Reshaping a minibinder against a bacterial CENP-V/GFA domain

A phenylalanine on one of the target's strands marks this site, with other nonpolar side chains nearby and an arginine in a loop. The target is a bacterial CENP-V/GFA domain-containing protein, and the binder is a 75-residue design with three helices. Every structure and binding outcome described here is computed, not measured.

Target sequence: MSVHKGRCLCGSATFTIEGDFEAFFLCHCGYCRKDTGSAHAANLFSSTASLAWTSGEDKVRSFTLAGTRHAKAFCTECGSALPNLQMDGKLLVVPAGCLDTPVSLKPAGHIFTASRADWDDSLETVPEFEALPS

Starting binder: GSEEEAEEFAEEAEELADEILEEFLEKNPKKANKKNKKKFRKLLIQAIIGIAYMHDVSREEKRKMALKFLEKAVQ

Backbone model:
């Protein structure tokens, strides 16, 4: 049984997750790109882990896009993505970037790549720098 | 409550994964070793959860999609 910890960008909302993650997907659909402002969302999933807010729960807000199943939680102070329960509490969804503790589970795949951004193609070919270029 | 529903969801996902795994290994006996069984079962559970998250589809549709995911993942 694992314990995971995380926070929003500003630190106002902090949490623990007790249990194991069961799935990890990189989703390139249009909703996920709009939601994150990025090439894809990186979400972890668990039907067995439990979420507890350790501070700042009153700074956490949920949003569901009307007419869709797309939902998110975020910090009202800084906007950064936070864990949320979906499917009527059946599934915990965790943005991987909000975790401070290591994640051993690797992404199982990229999904919805047919709606991938035009700049997302062949990212592995762009130059890499360990820090700012010098 | 919601805890009971989450437990049922998890159990159903594991049962479906085991069914698909058995079918896949019957068709691919050379891959039926302990290491592969563990790896493939994890892949199937991930697929089933992802499909359930994205689609409200029947158990049979989830089975077909999850099997396709496994087949592609192990090519």

At the start, binder helix 2 lays Q46, I49 and Y53 across the target's strands, helix 1 meets target S47, M87 and K90, and helix 3 sets F69 against that target phenylalanine, F25. Each mutant is made from the best binder so far, called the working design, and compared with it. All swaps are in the binder.

What does G50V do in helix 2? It ranks better and becomes the working design. Glycine only grazes target F25, whereas valine rests against both F25 and F45. The branched side chain probably fills a gap beside the two rings, outweighing a lost contact between binder M54 and target I111.

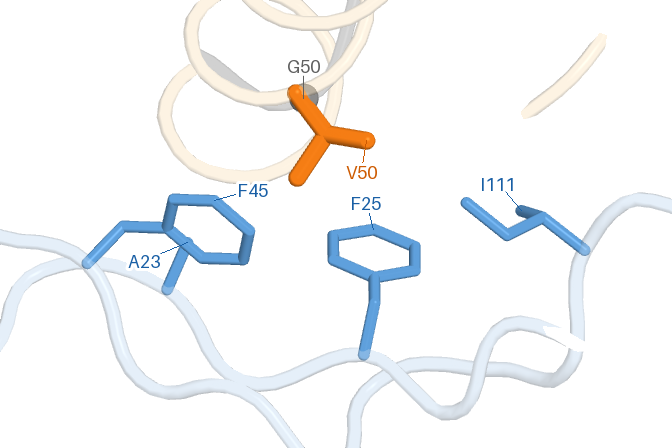
G50V, with the old residue in gray, the new in orange and target A23, F25, F45 and I111 in blue. In every panel, a dashed line is a polar contact in that particular model; the text follows the consensus of the predictions, so the two can differ.

How about A10L in helix 1 with Y53L in helix 2? Predicted affinity falls sharply. Binder L10 scarcely reaches the target. L53 keeps the backbone hydrogen bond to target R69 and still meets F45 and L91, but trades Q86 and V93 for M87, while binder H55 loses its backbone bond to R69. Tyrosine's longer reach may be missed, though neither swap is tested alone.

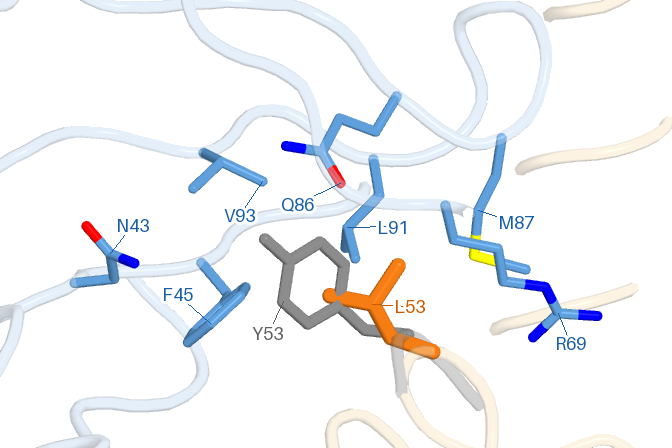
Y53L among target F45, R69, Q86, M87, L91 and V93.

What if A47S in helix 2 accompanies F69I in helix 3? This mutant ranks far worse. Binder position 47 brushes target F25 either way, but isoleucine gives up the hold that F69 has on target F25 and A108. The missing ring is the likelier cause, and a new salt bridge from binder D56 to target R69 does not compensate.

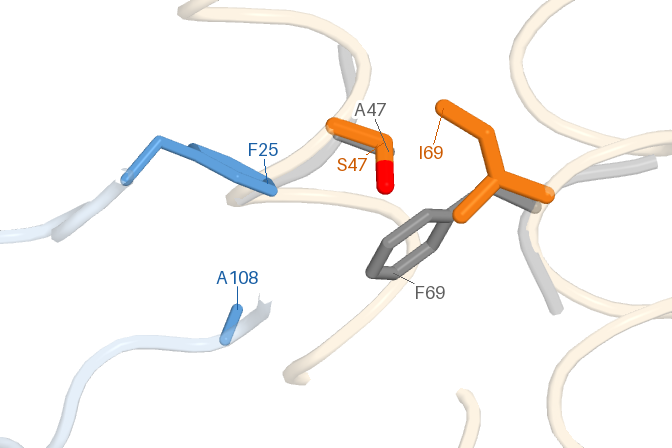
F69I and A47S beside target F25 and A108.

What comes of V50S together with the loop swap D56V? The mutant is far less likely to bind, by the model, and cannot be placed reliably on the target. A polar hydroxyl plausibly suits target F25 and F45 less than valine does, but removing the aspartate near target R69 may also contribute.

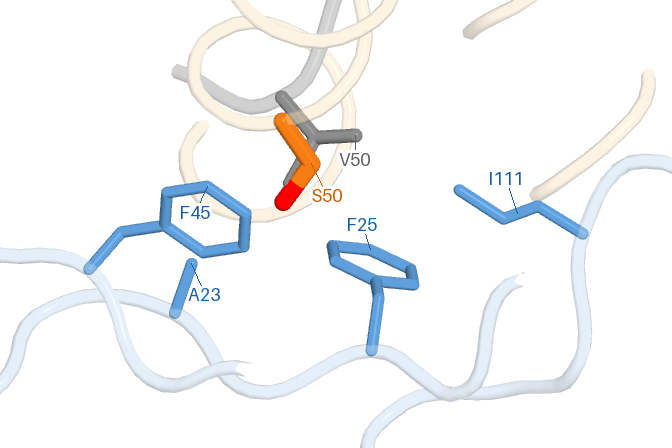
V50S with target A23, F25, F45 and I111.

How does F9Y fare in helix 1? It is predicted to bind more weakly. The ring stays against target S47 but leaves M87, suggesting that the added hydroxyl disturbs its fit, even though binder Y53 gains a hydrogen bond to target Q86.

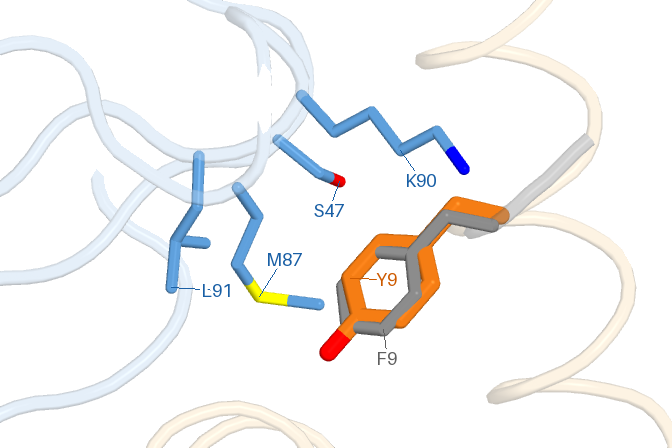
F9Y near target S47, M87, K90 and L91.

What about A52Y in helix 2 and H55W in the following loop? Together they are expected to reduce affinity greatly. Both keep their backbone bonds to target R69, and the new rings reach target M87 and F112 respectively. Polar contacts also form elsewhere, while binder A6 leaves target K90. These mostly added contacts do not explain the drop.

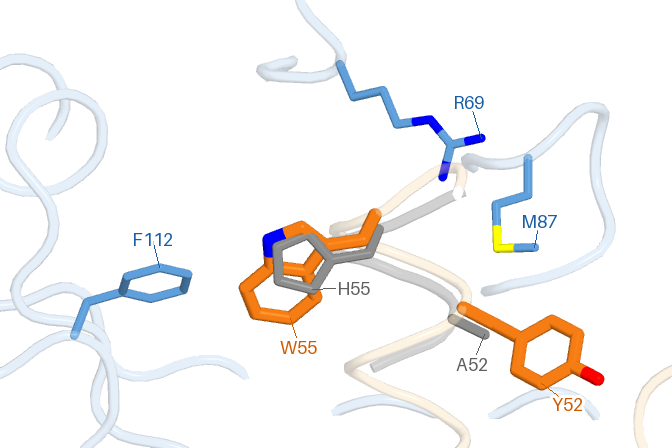
H55W and A52Y with target R69, M87 and F112.

What happens with A52D and M54K, late in helix 2? Predicted affinity rises, and both swaps join the working design. D52 retains the backbone bond to target R69, and K54 lies against target F112 as methionine does. Aspartate may complement the arginine's charge, but no salt bridge appears and the neighboring binder residues Y53 and H55 lose contacts, so the cause is uncertain.

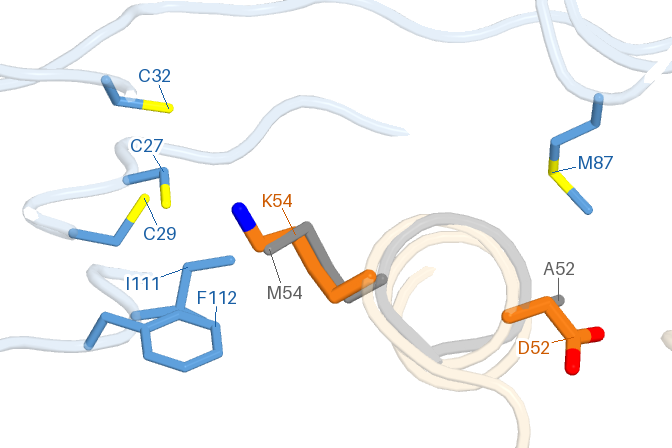
M54K and A52D near target C27, C29, C32, M87, I111 and F112.

Where does F69E leave the binder? It ranks far worse, with no dependable placement on the target. Glutamate puts a charge where a ring meets the nonpolar target residues F25 and A108, which is probably costly. As a lone swap, it shows that binder position 69 matters to the prediction.

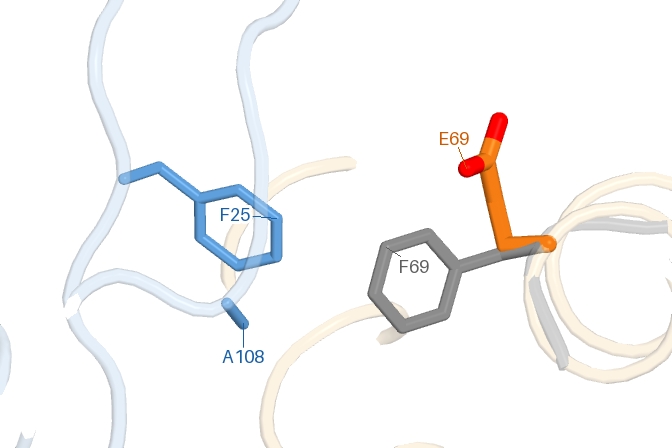
F69E laid onto the earlier design's pose, beside target F25 and A108.

What is the effect of A10R with D52S? The pair is predicted to bind more tightly and is carried forward. Alanine only skims target S47, whereas the longer arginine settles against T48, and binder S2 picks up target G89. Serine keeps the backbone bond to target R69, which needs no negative charge. The wider reach of helix 1 may explain the gain, but the swaps share the credit.

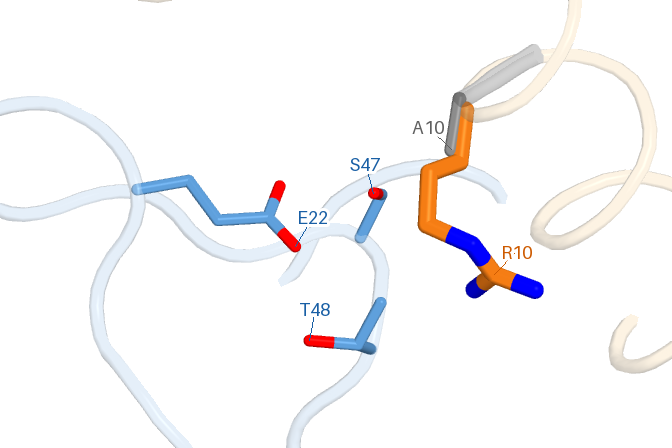
A10R with target E22, S47 and T48.

How do A6Q in helix 1 and F69H fare together? They rank worse. Glutamine keeps alanine's contact with target K90, adds S47 and L85, and hydrogen bonds to the backbone of target A49. Histidine, however, lets go of target F25 and A108, and binder Q46 moves its hydrogen bond from the backbone of target F24 to that of E22. A smaller, more polar ring seems a poor substitute for phenylalanine.

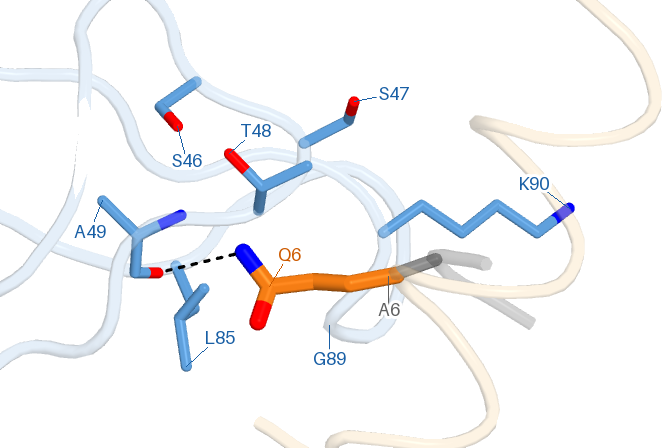
A6Q among target S47, A49, L85 and K90.

What do I20V in helix 1 and H55L change? Predicted affinity holds about level, and neither swap is kept. Binder position 20 lies off the interface, and leucine at 55 only brushes target R69 and F112, much as histidine does.

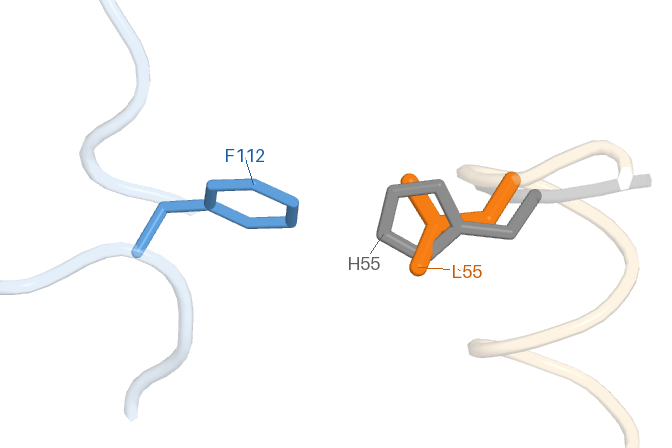
H55L beside target F112.

What follows from reversing a charge in helix 1 with E8K? The mutant ranks about the same and is set aside. Neither side chain engages the target, and a regained backbone bond from binder H55 to target R69 brings no evident benefit.

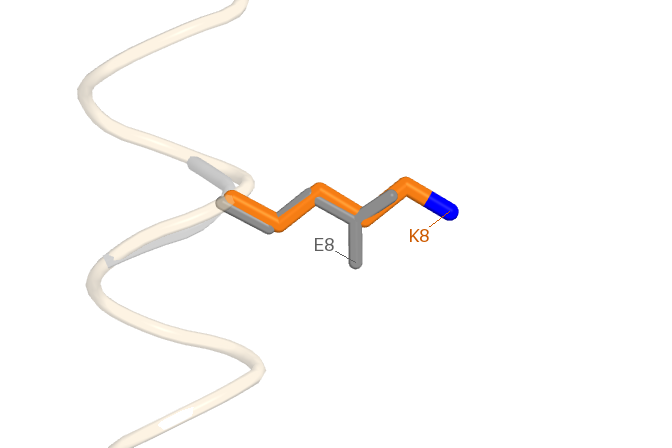
E8K, with no target residue close enough to draw.

And K30E, in the loop after helix 1? Predicted binding is essentially unchanged, so the working design stands. Neither lysine nor glutamate makes a lasting target contact here, which probably explains the indifference to charge.

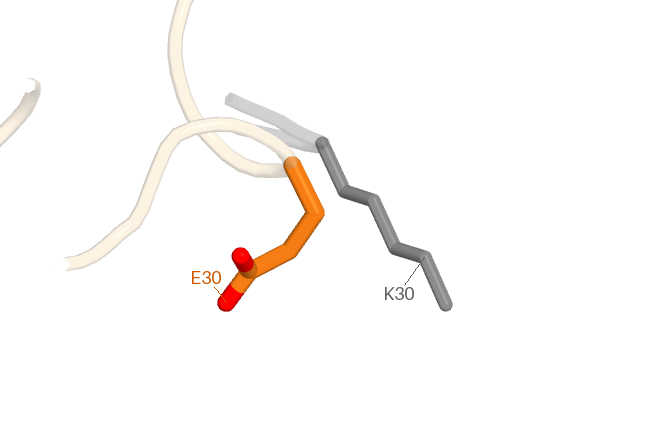
K30E, with no target residue within drawing range.

What does Q46F do in helix 2? It is predicted to bind far more weakly. Glutamine lies against target A23 and F25 and hydrogen bonds to the backbone of F24. Phenylalanine cannot make that bond, and it meets target E22, A23, F45 and L91 in a shifted pose. Binder E5 and A6 leave target K90, and binder E3 approaches the like-charged target D88. Glutamine thus appears to help set the binder's position.

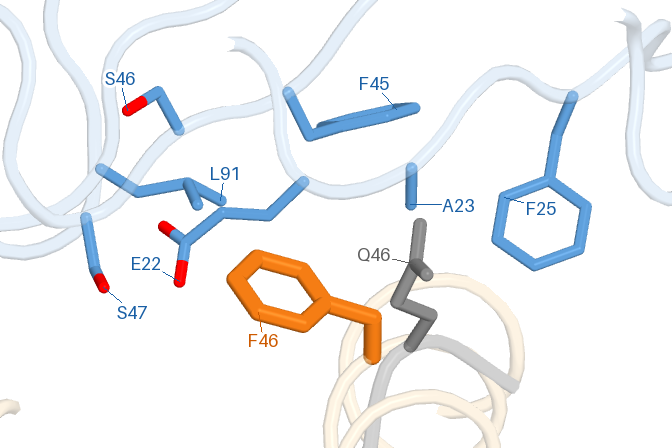
Q46F, with the old binder laid onto the new pose, near target E22, A23, F25, F45 and L91.

How does helix 1 respond to E5P and E23L? The ranking hardly moves, and the swaps are not retained. Proline loosens glutamate's contact with target K90, and binder position 23 stays clear of the target. Proline often disrupts helices but may be tolerated this near the start of one.

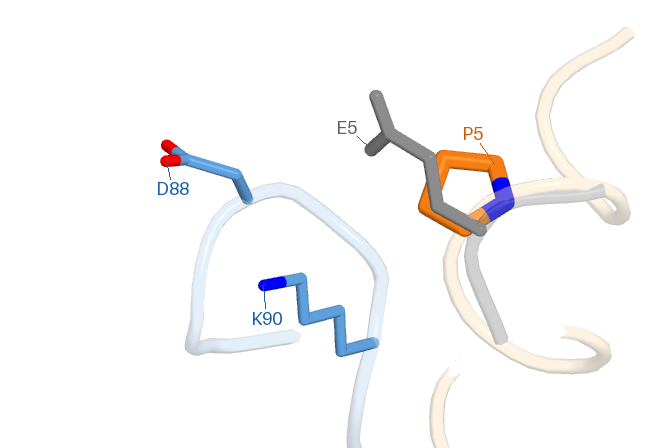
E5P beside target D88 and K90.

What of S2P and E5I, in the same helix? Expected affinity is about the same, leaving the working design in place. Proline eases away from target G89, while isoleucine maintains the contact with K90. Binder Q46 loses its bond to target F24 at no clear cost, so that bond alone probably does not explain the Q46F result.

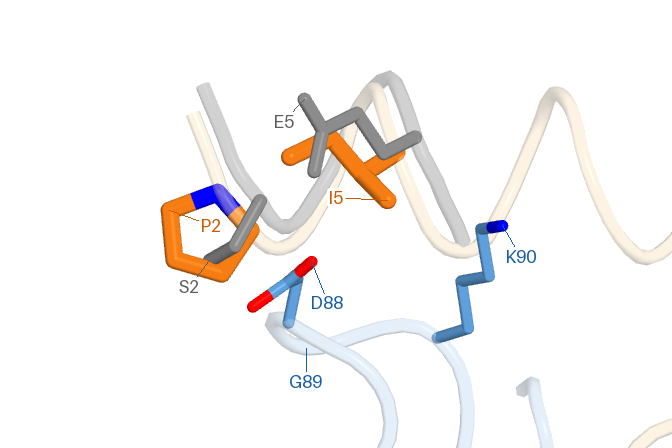
E5I and S2P with target D88, G89 and K90.

What if K54F is paired with H55L? Predicted affinity falls. Phenylalanine extends lysine's contact with target F112 to C27 and I111, yet binder S2, F9 and I49 lose target G89, K90 and A23 respectively. H55L also appears in a neutral mutant, so suspicion falls on the bulky ring, which may nudge the rest of the interface.

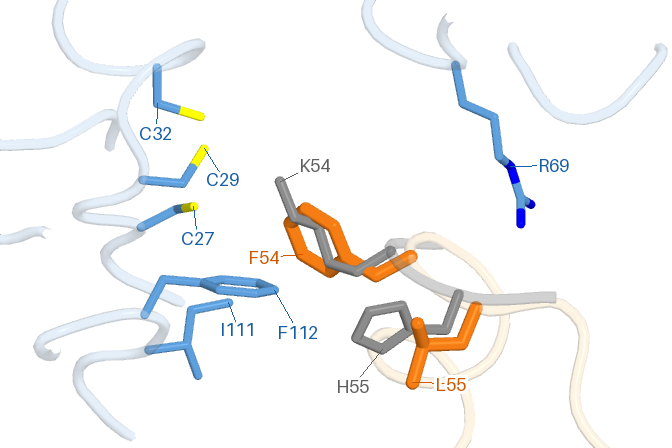
K54F and H55L near target C27, R69, I111 and F112.

How does S2N compare? It ranks about level and is not adopted. Asparagine sits against target G89 as serine does, so either small polar residue seems to serve at the tip of helix 1.

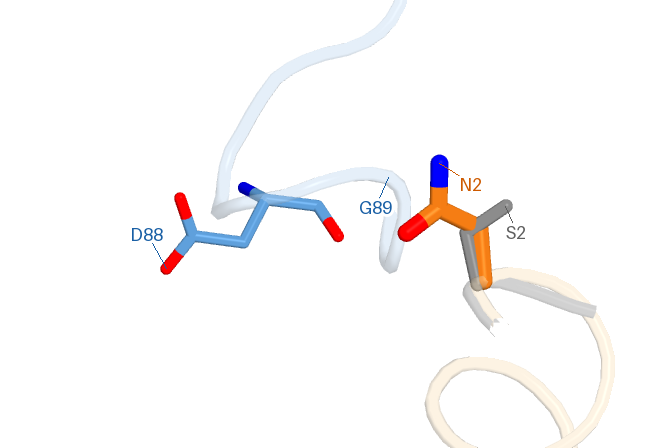
S2N beside target D88 and G89.

What results from A6M with A47L? By the model, this mutant is much less likely to bind. Leucine presses closer to target F25 than alanine does, but methionine loses target K90, as does binder F9, and binder Q46 loses its bond to target F24. Either larger side chain could be crowding a close fit.

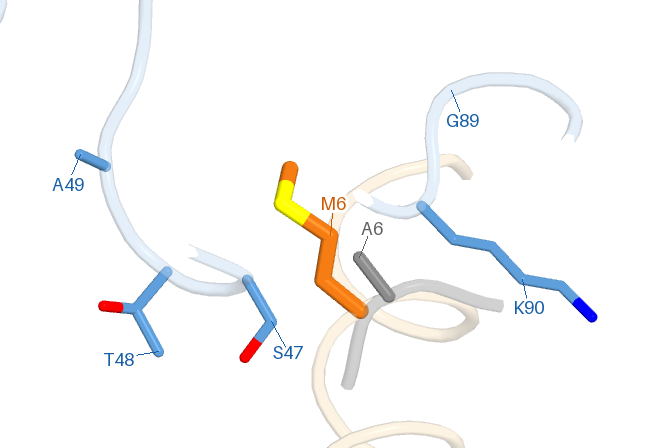
A6M near target S47, T48, A49, G89 and K90.

The best design overall carries A10R, G50V, A52S and M54K, and it ranks far better than the starting binder.

Final binder: GSEEEAEEFREEAEELADEILEEFLEKNPKKANKKNKKKFRKLLIQAIIVISYKHDVSREEKRKMALKFLEKAVQ

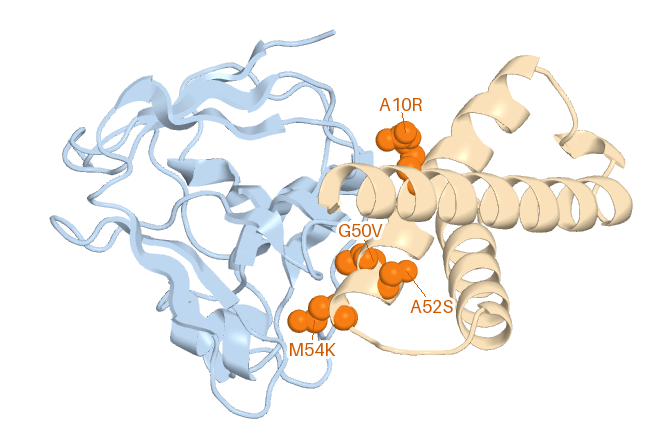
The final complex, with the target pale blue, the binder pale orange and side chains that differ from the start as orange spheres.

What, then, does this target want from a binder? The predictions favor a nonpolar core over target F25, F45 and L91, with valine at binder position 50 and phenylalanine at 69. Tyrosine at 53 looks preferable to leucine, and I49 contributes throughout, though it is never varied. They also favor glutamine at binder position 46, beside the target's backbone, and phenylalanine over tyrosine at 9.

Around that core, the favored binder has arginine at 10, serine at 52 and lysine at 54, each introduced in a paired swap. Binder positions 2, 5, 8, 20, 23 and 30 tolerate the changes tried. The predictions argue against replacing binder F69 or putting a ring at 46 and, less certainly because the swaps come in pairs, against a polar residue at 50, extra bulk at 6 and 47, or large aromatics at 52, 54 and 55. Added contacts alone do not reliably raise predicted affinity.